Scientist: The target is the cobalamin-independent methionine synthase MetE C-terminal/archaeal domain-containing protein from Nitrospirota, possibly just one domain of it: MKDHTGKPVYFDEEFREISLMLLKAKTRWQIDQLKQYADEAIIFIDEPILSALGSSSYLGVSETETARLLKELIDVIKNEGGISGIHCCGNADWPMAIKCGPDIINFDAYDYAGTLALYPEEFRGFLEKGGYLAWGIVPTSEAIAGENPESIRKRFEQGVEKLSLHIPKDLILSNIMLTPSCGTGTRTVEETIKVFQLLMRLKEEYA

The starting nanobody, numbered sequentially along its chain, is: EVQLVESGGGVVQPGGSLRLSCVASRILSNLPNMAWYRQTPGNQRDWLATIGMFDNLNYADSVKGRFTVSRDNAKNTVYLQMNSLRPEDTALYYCRDNNREYWGQGTLVTVSS

Backbone model:
């Protein structure tokens, strides 16, 4: 989020706190609505929301303040009885994200599977404490056109193998769910169907 | 505030079995993420087993095949079935709510002849 001058809202401390309060209220409302139709609600915090509250590209953004904002959002989800997730396409400060206590970490495993291998002890601890990896294995980019069940399976196995150099493979595979790499909003209906068909095929093999 | 109360500890001979229970004071989620740890004097708590939000089961190598974690959500209870107990399993055993980072007060297990 930025004001009309392009300045990030979190550099104006008053607007940052008001924006955080509004996000907390929206999150509580979303959980209340979802629980009318389901036993559990899963709420993901996307990296763009964190950028709107405090961009990492601006001077004066502390790692501590970014962690505080994320922790407060996760705590709201947990206190309302929801399941918290963090989604980031690309590079993320995964040790900081894990420290904030999410239940699920969702990442773009299609392009960035190797990134998690940079933090093997943090991810091992996350998994041991029942954390879940949402493995974004099926691309939601134009790359979907070139993929098939075999190519997705090979890419998944390669990513798991790389992470397994330091984390037991059975721990990884026991705490994993399969997802699209990102949102499908820019894809055609046919491409979106293909994304979910490929997910279902891989799930049948690894379910 | 959630309180966790462990029970079922006691003295048992090597090769014996015990079942530990952990009762939560109220339900916070239909998908609880619960774990068992143990601690000997002067050491950190060692992770033993997790039963996660999606019934995912994970065990430390030291207890695989001997210990089984389970739960009964209707009773707000998590269990640790401990078989083939050894003297090195002597410890204070804790349950933990990983969602909210609550710990119980512990139940003592002593394995000796």
């Amino acid at each position: 989020m930025k004001d009309h001058t392009g300045k990030p809202v979190y550099f104006d401390e008053e607007f940052r706190e008001i924006s955080l309060m509004l996000l907390k209220a929206k999150t509580r409302w979303q959980i209340d609505q979802l629980k009318q139709y389901a036993d559990e609600a899963i709420i993901f915090i996307d990296e763009p929301i964190l950028s709107a509250l405090g961009s990492s590209s601006y001077l004066g953004v502390s790692e501590t303040e970014t962690a505080r904002l994320l922790k407060e959002l996760i705590d709201v989800i947990k206190n309302e009885g929801g399941i918290s997730g963090i989604h980031c396409c690309g590079n993320a400060d995964w040790p900081m994200a894990i420290k904030c206590g999410p239940d699920i970490i969702n990442f773009d495993a299609y392009d960035y599977a190797g990134t998690l291998a940079l933090y093997p002890e943090e991810f091992r601890g996350f998994l041991e404490k029942g954390g879940y990896l949402a493995w974004g294995i099926v691309p939601t980019s134009e790359a979907i056109a070139g993929e098939n069940p075999e190519s997705i399976r090979k890419r998944f196995e390669q990513g798991v193998e790389k992470l397994s150099l330091h984390i037991p493979k059975d721990l990884i595979l026991s705490n994993i769910m399969l997802t699209p790499s990102c949102g499908t909003g820019t894809r055609t209906v046919e491409e979106t169907i293909k994304v979910f068909q490929l997910l279902m095929r891989l799930k049948e093999e690894y379910a | 505030e959630v309180q966790l109360v462990e029970s079922g500890g006691g003295v048992v001979q090597p090769g014996g079995s015990l079942r530990l229970s952990c009762v939560a004071s109220r339900i916070l989620s239909n998908l609880p993420n619960m774990a068992w740890y143990r601690q000997t004097p002067g050491n950190q708590r060692d992770w033993l087993a997790t039963i996660g939000m999606f019934d995912n089961l994970n065990y430390a190598d030291s207890v695989k095949g001997r210990f089984t974690v389970s739960r009964d959500n209707a009773k707000n209870t998590v269990y640790l079935q401990m078989n083939s107990l050894r003297p090195e399993d002597t410890a204070l055993y804790y349950c933990r709510d990983n969602n909210r980072e609550y710990w119980g007060q512990g139940t003592l297990v002593t394995v000796s002849s």

Colleague: All structures and binding effects here are computed, not measured.

Scientist: What does R100->S do in the binder's CDR3?

Colleague: It performs about as well as the parent sequence in silico. Arginine hydrogen-bonds to the backbone of target K78, whereas serine makes no lasting contact. Binder N99 also loses its hydrogen bonds, while F54 gains packing. The arginine seems dispensable, but the substitution is not kept.

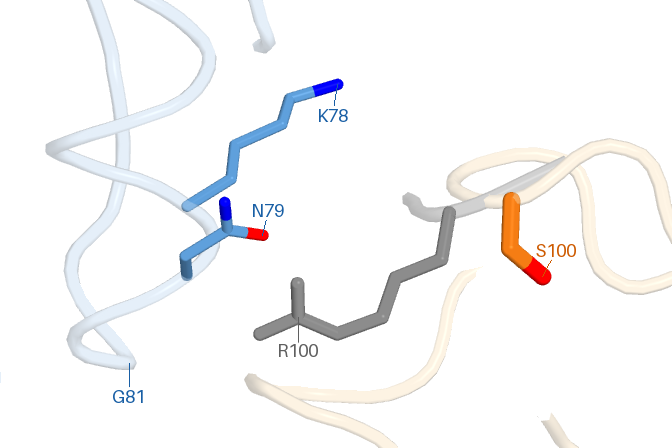
R100->S near target K78, N79 and G81, with the old side chain gray, the new one orange and target residues blue. These views use one predicted model apiece and draw its polar contacts as dashes; the text goes by what most predictions agree on, which may be fewer bonds.

Scientist: And L57->S in CDR2?

Colleague: That is predicted to destabilize the complex greatly. Leucine only grazes target S174, so the direct contact explains little. Binder W47 loses its hydrogen bond to target E128 as other contacts shift, so perhaps leucine supports the loop's shape.

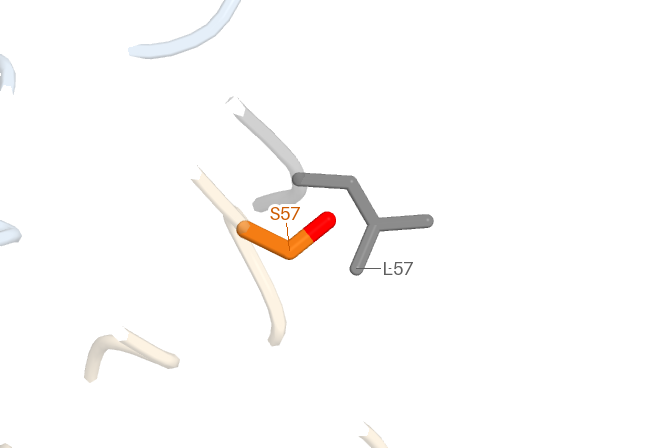
L57->S, with no target residue close enough to be drawn.

Scientist: How about N30->Y in CDR1 with M53->L in CDR2?

Colleague: The mutant underperforms badly in silico. Originally N30 lies against target E40 and hydrogen-bonds to it through the binder backbone, while M53 rests on target I83 and D103. The mutant has no reliable modelled placement, and either substitution could be responsible.

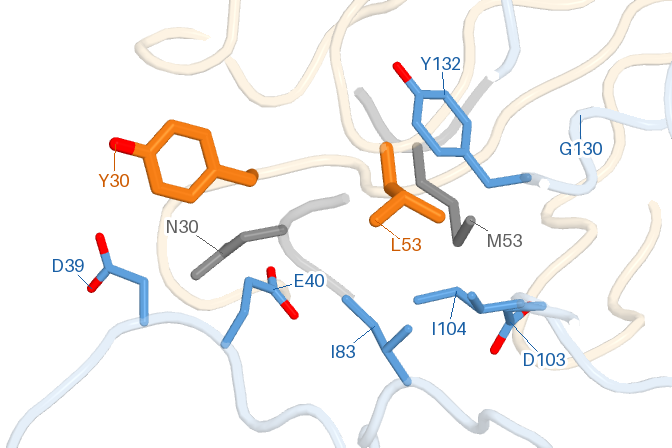
N30->Y and M53->L near target E40, I83, D103 and Y132.

Scientist: What about N33->Y in CDR1 with T50->D in CDR2?

Colleague: A large destabilization is predicted. Binder N33 and T50 normally hydrogen-bond to the backbone of target K129 and E128, respectively, and the mutant's position is uncertain. Tyrosine may crowd this stretch, or aspartate may repel E128.

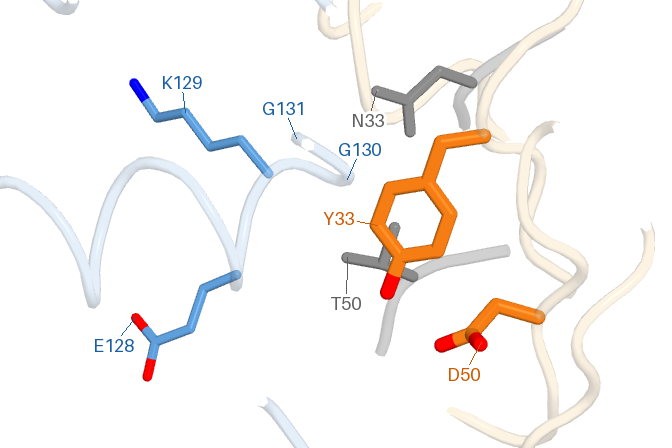
N33->Y and T50->D beside target E128, K129 and G130.

Scientist: And T50->N alone?

Colleague: It also falls far below the parent sequence in silico, with no dependable binding arrangement. Asparagine is uncharged and can donate hydrogen bonds, so polarity alone is not enough. Threonine's short hydroxyl-bearing side chain probably sits at just the right distance from the target's E128 backbone.

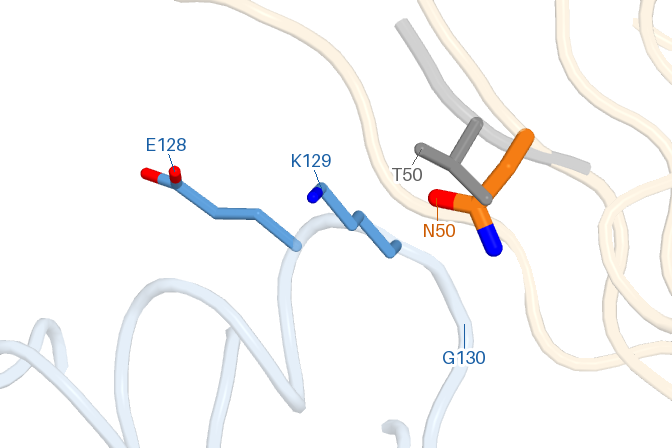
T50->N beside target E128, K129 and G130.

Scientist: What happens with P32->L in CDR1?

Colleague: Predicted stability is essentially unchanged. Proline has no persistent target contact, and leucine only brushes target E40, G81 and I83. Neighboring binder L31 loses its packing on E40 and I83, so the changes may cancel. P32 stays.

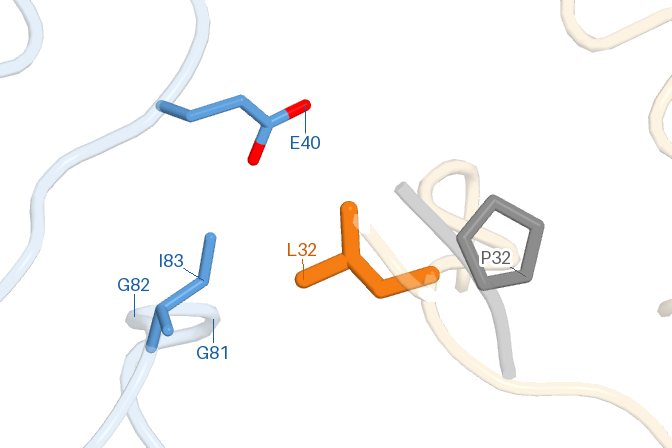
P32->L near target E40, G81, G82 and I83.

Scientist: Suppose S29->H in CDR1 comes with N98->Y in CDR3?

Colleague: Together they are predicted to destabilize the complex severely, leaving its geometry uncertain. In the parent sequence, S29 hardly reaches target E40, but N98 lies against target K129 and hydrogen-bonds to its backbone. Losing that bond is a plausible cause, though the substitutions cannot be separated.

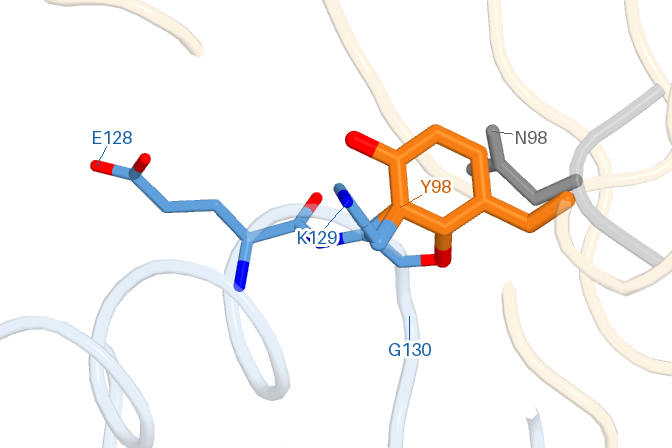
N98->Y beside target E128, K129 and G130.

Scientist: And S29->N with R100->K?

Colleague: This mutant is roughly level with the parent sequence in silico and is not adopted. Binder position 29 trades a faint contact with target E40 for one with G81. Lysine retains the charge at 100, but only skims target K78 without arginine's hydrogen bond. Again, that bond looks expendable.

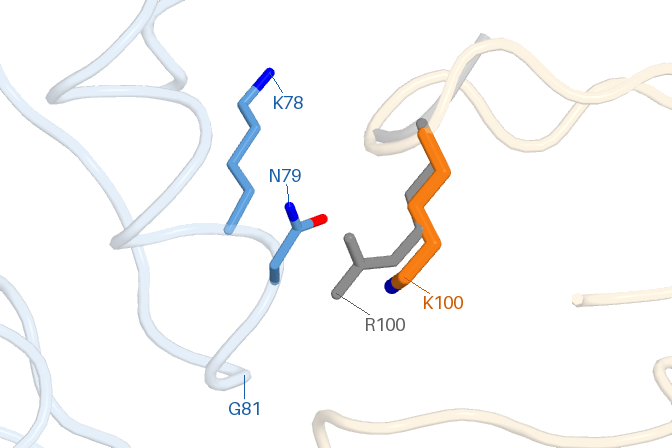
R100->K near target K78, N79 and G81.

Scientist: What do L31->I in CDR1 and N58->T in CDR2 do?

Colleague: The pair underperforms in silico. Isoleucine loses leucine's packing against target E40 and I83. Threonine keeps contact with target L171, but exchanges the hydrogen bond to N175 for one to the E128 backbone. Both new side chains branch close to the backbone and may lack the necessary reach, but neither can be blamed individually.

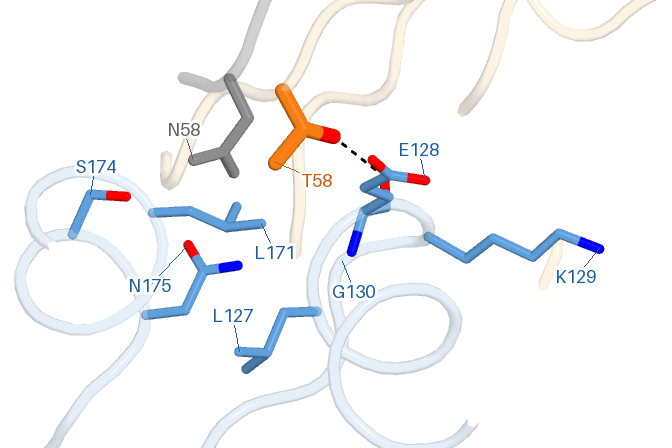
N58->T among target E128, L171, S174 and N175.

Scientist: How does N58->Y fare?

Colleague: It is predicted to destabilize the complex substantially, and no trustworthy placement emerges. Asparagine fits against target L171 while hydrogen-bonding to N175. A large ring probably cannot do both in that space.

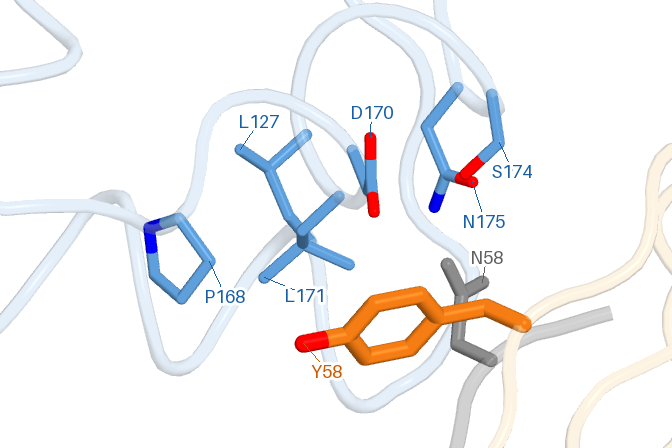
N58->Y near target D170, L171, S174 and N175.

Scientist: And N56->I, also in CDR2?

Colleague: In silico, it underperforms by a wide margin, without a convincing bound structure. Binder N56 sits against target Y132 and also hydrogen-bonds to N175. Isoleucine's side chain cannot form that bond, which may leave the target's amide without a needed partner.

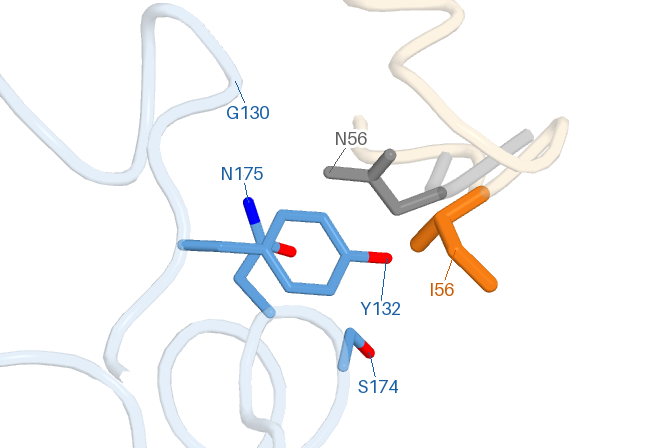
N56->I near target G130, Y132, S174 and N175.

Scientist: What about N99->R in CDR3?

Colleague: This substitution is predicted to stabilize the complex, and the mutant becomes the parent sequence. The binder's backbone hydrogen bond to target K78 remains. Asparagine's hydrogen bond to target D103 becomes a salt bridge, and arginine also bonds to the backbone of G82. Its long, positive side chain seems suited to reaching both the carboxylate and a carbonyl. Binder F54 meanwhile shifts from target M177 to I83.

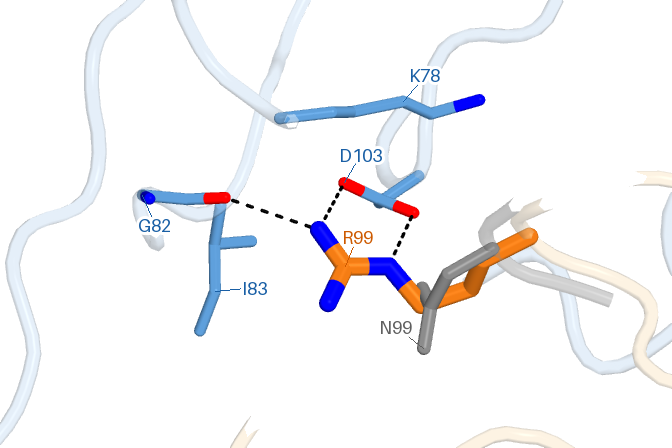
N99->R among target K78, G82, I83 and D103.

Scientist: On that background, what do P32->Y and M53->F do?

Colleague: The mutant heavily underperforms in silico. Tyrosine, unlike proline, hydrogen-bonds to target E40 and lies against I83. Phenylalanine extends methionine's contact with target D103 to I83, I104 and Y132. However, binder L31 loses E40 and I83, and F54 loses I83. The new rings may displace better-fitting neighbors, so added contact need not help.

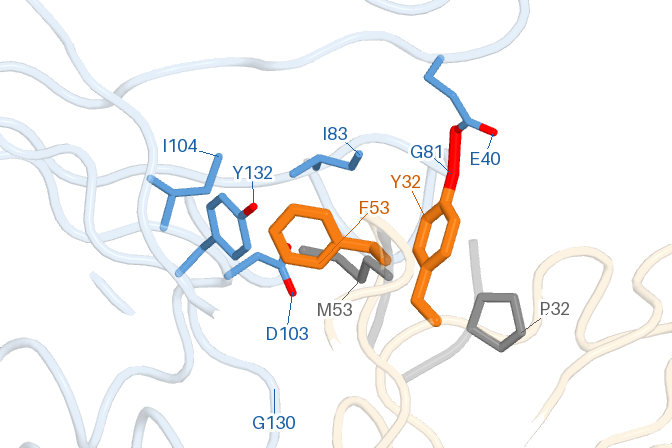
P32->Y and M53->F near target E40, I83, D103, I104 and Y132.

Scientist: And N33->D alone?

Colleague: That is predicted to destabilize the complex. Aspartate rests against target G130 but loses the hydrogen bond to the K129 backbone. It matches asparagine in size yet lacks the amide donor, suggesting that this position needs to donate to a carbonyl.

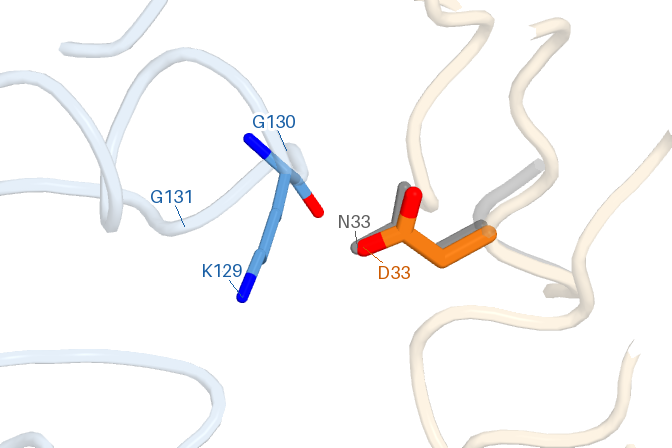
N33->D beside target K129, G130 and G131.

Scientist: What if N33->D is combined with N98->Q?

Colleague: The predicted destabilization relative to the parent sequence is large. Binder D33 scarcely meets target K129 and G130, and Q98 lies against K129 without bonding to its backbone. Since N33->D alone costs less, glutamine appears to add a penalty, perhaps because its extra carbon misplaces the amide.

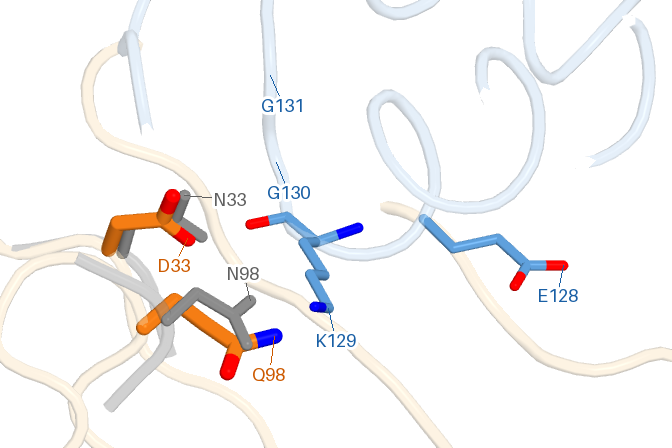
N33->D and N98->Q beside target E128, K129 and G130.

Scientist: How about N30->K with R100->F?

Colleague: This mutant outperforms the parent sequence in silico and replaces it. Binder N30 by now only brushes target E40, and lysine does likewise, without a salt bridge. Phenylalanine exchanges arginine's hydrogen bond for packing against target K78, plausibly along its hydrocarbon stem. That would fit the lack of gain with serine or lysine at 100, but N30->K may also contribute.

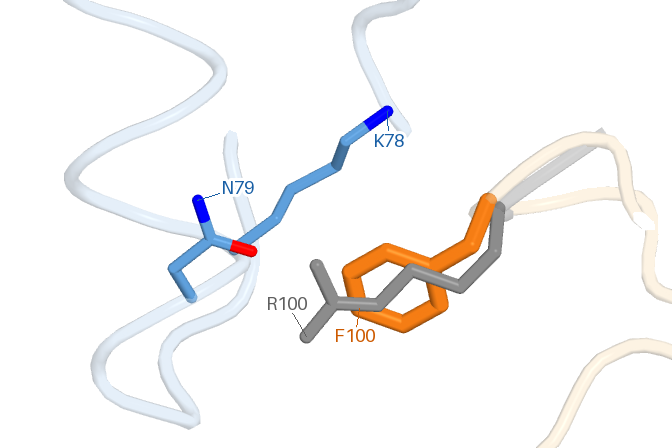
R100->F beside target K78 and N79.

Scientist: And N98->D?

Colleague: It underperforms in silico. Aspartate still lies against target K129, but loses the hydrogen bond to its backbone and forms no salt bridge. As with glutamine, contact survives while the bond disappears, so a well-placed donor seems more useful than opposite charge.

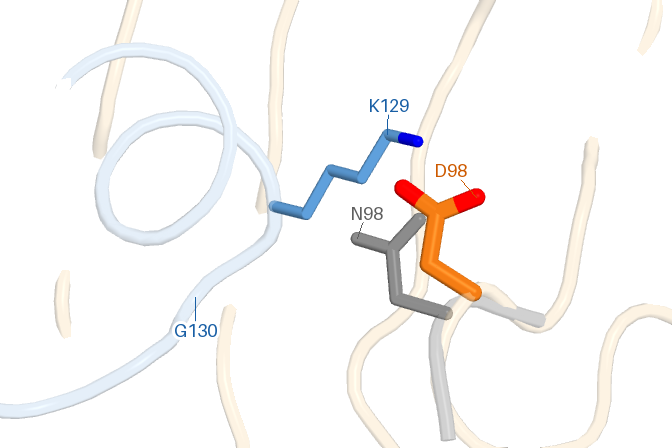
N98->D beside target K129 and G130.

Scientist: Which design is best overall?

Colleague: The one carrying N30->K, N99->R and R100->F. It far outperforms the starting nanobody in silico and has a confidently predicted interface. Its sequence is: EVQLVESGGGVVQPGGSLRLSCVASRILSKLPNMAWYRQTPGNQRDWLATIGMFDNLNYADSVKGRFTVSRDNAKNTVYLQMNSLRPEDTALYYCRDNRFEYWGQGTLVTVSS

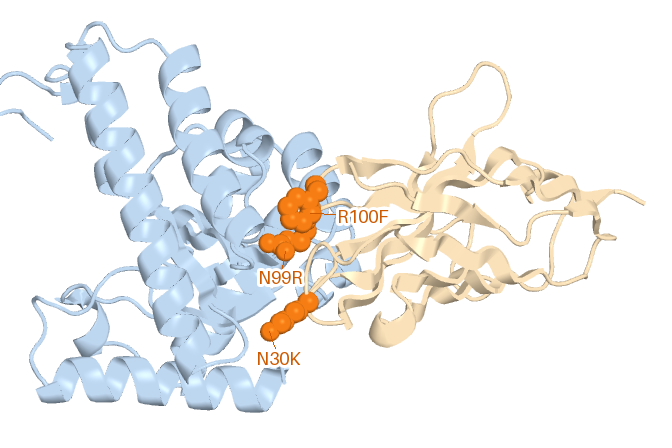
The final complex, with the target pale blue, the binder pale orange and side chains that differ from the start as orange spheres.

Scientist: So what does this target want from a binder?

Colleague: The predictions favor compact hydrogen-bond donors facing the backbone of target E128 and K129: binder T50, N33 and N98, alongside framework W47. They also favor asparagines at binder 56 and 58 to pair with target N175, and arginine at 99 to reach target D103 and G82. Binder L31, M53 and F54 supply hydrophobic packing around target I83, with F54 also against Y132, while framework K64 pairs with target D170. Phenylalanine at 100, against target K78, is favored together with lysine at 30.

The predictions argue against removing or repositioning those donors, adding bulky rings at binder 58 or at 32 and 53 together, and replacing L57 with serine despite its minimal target contact.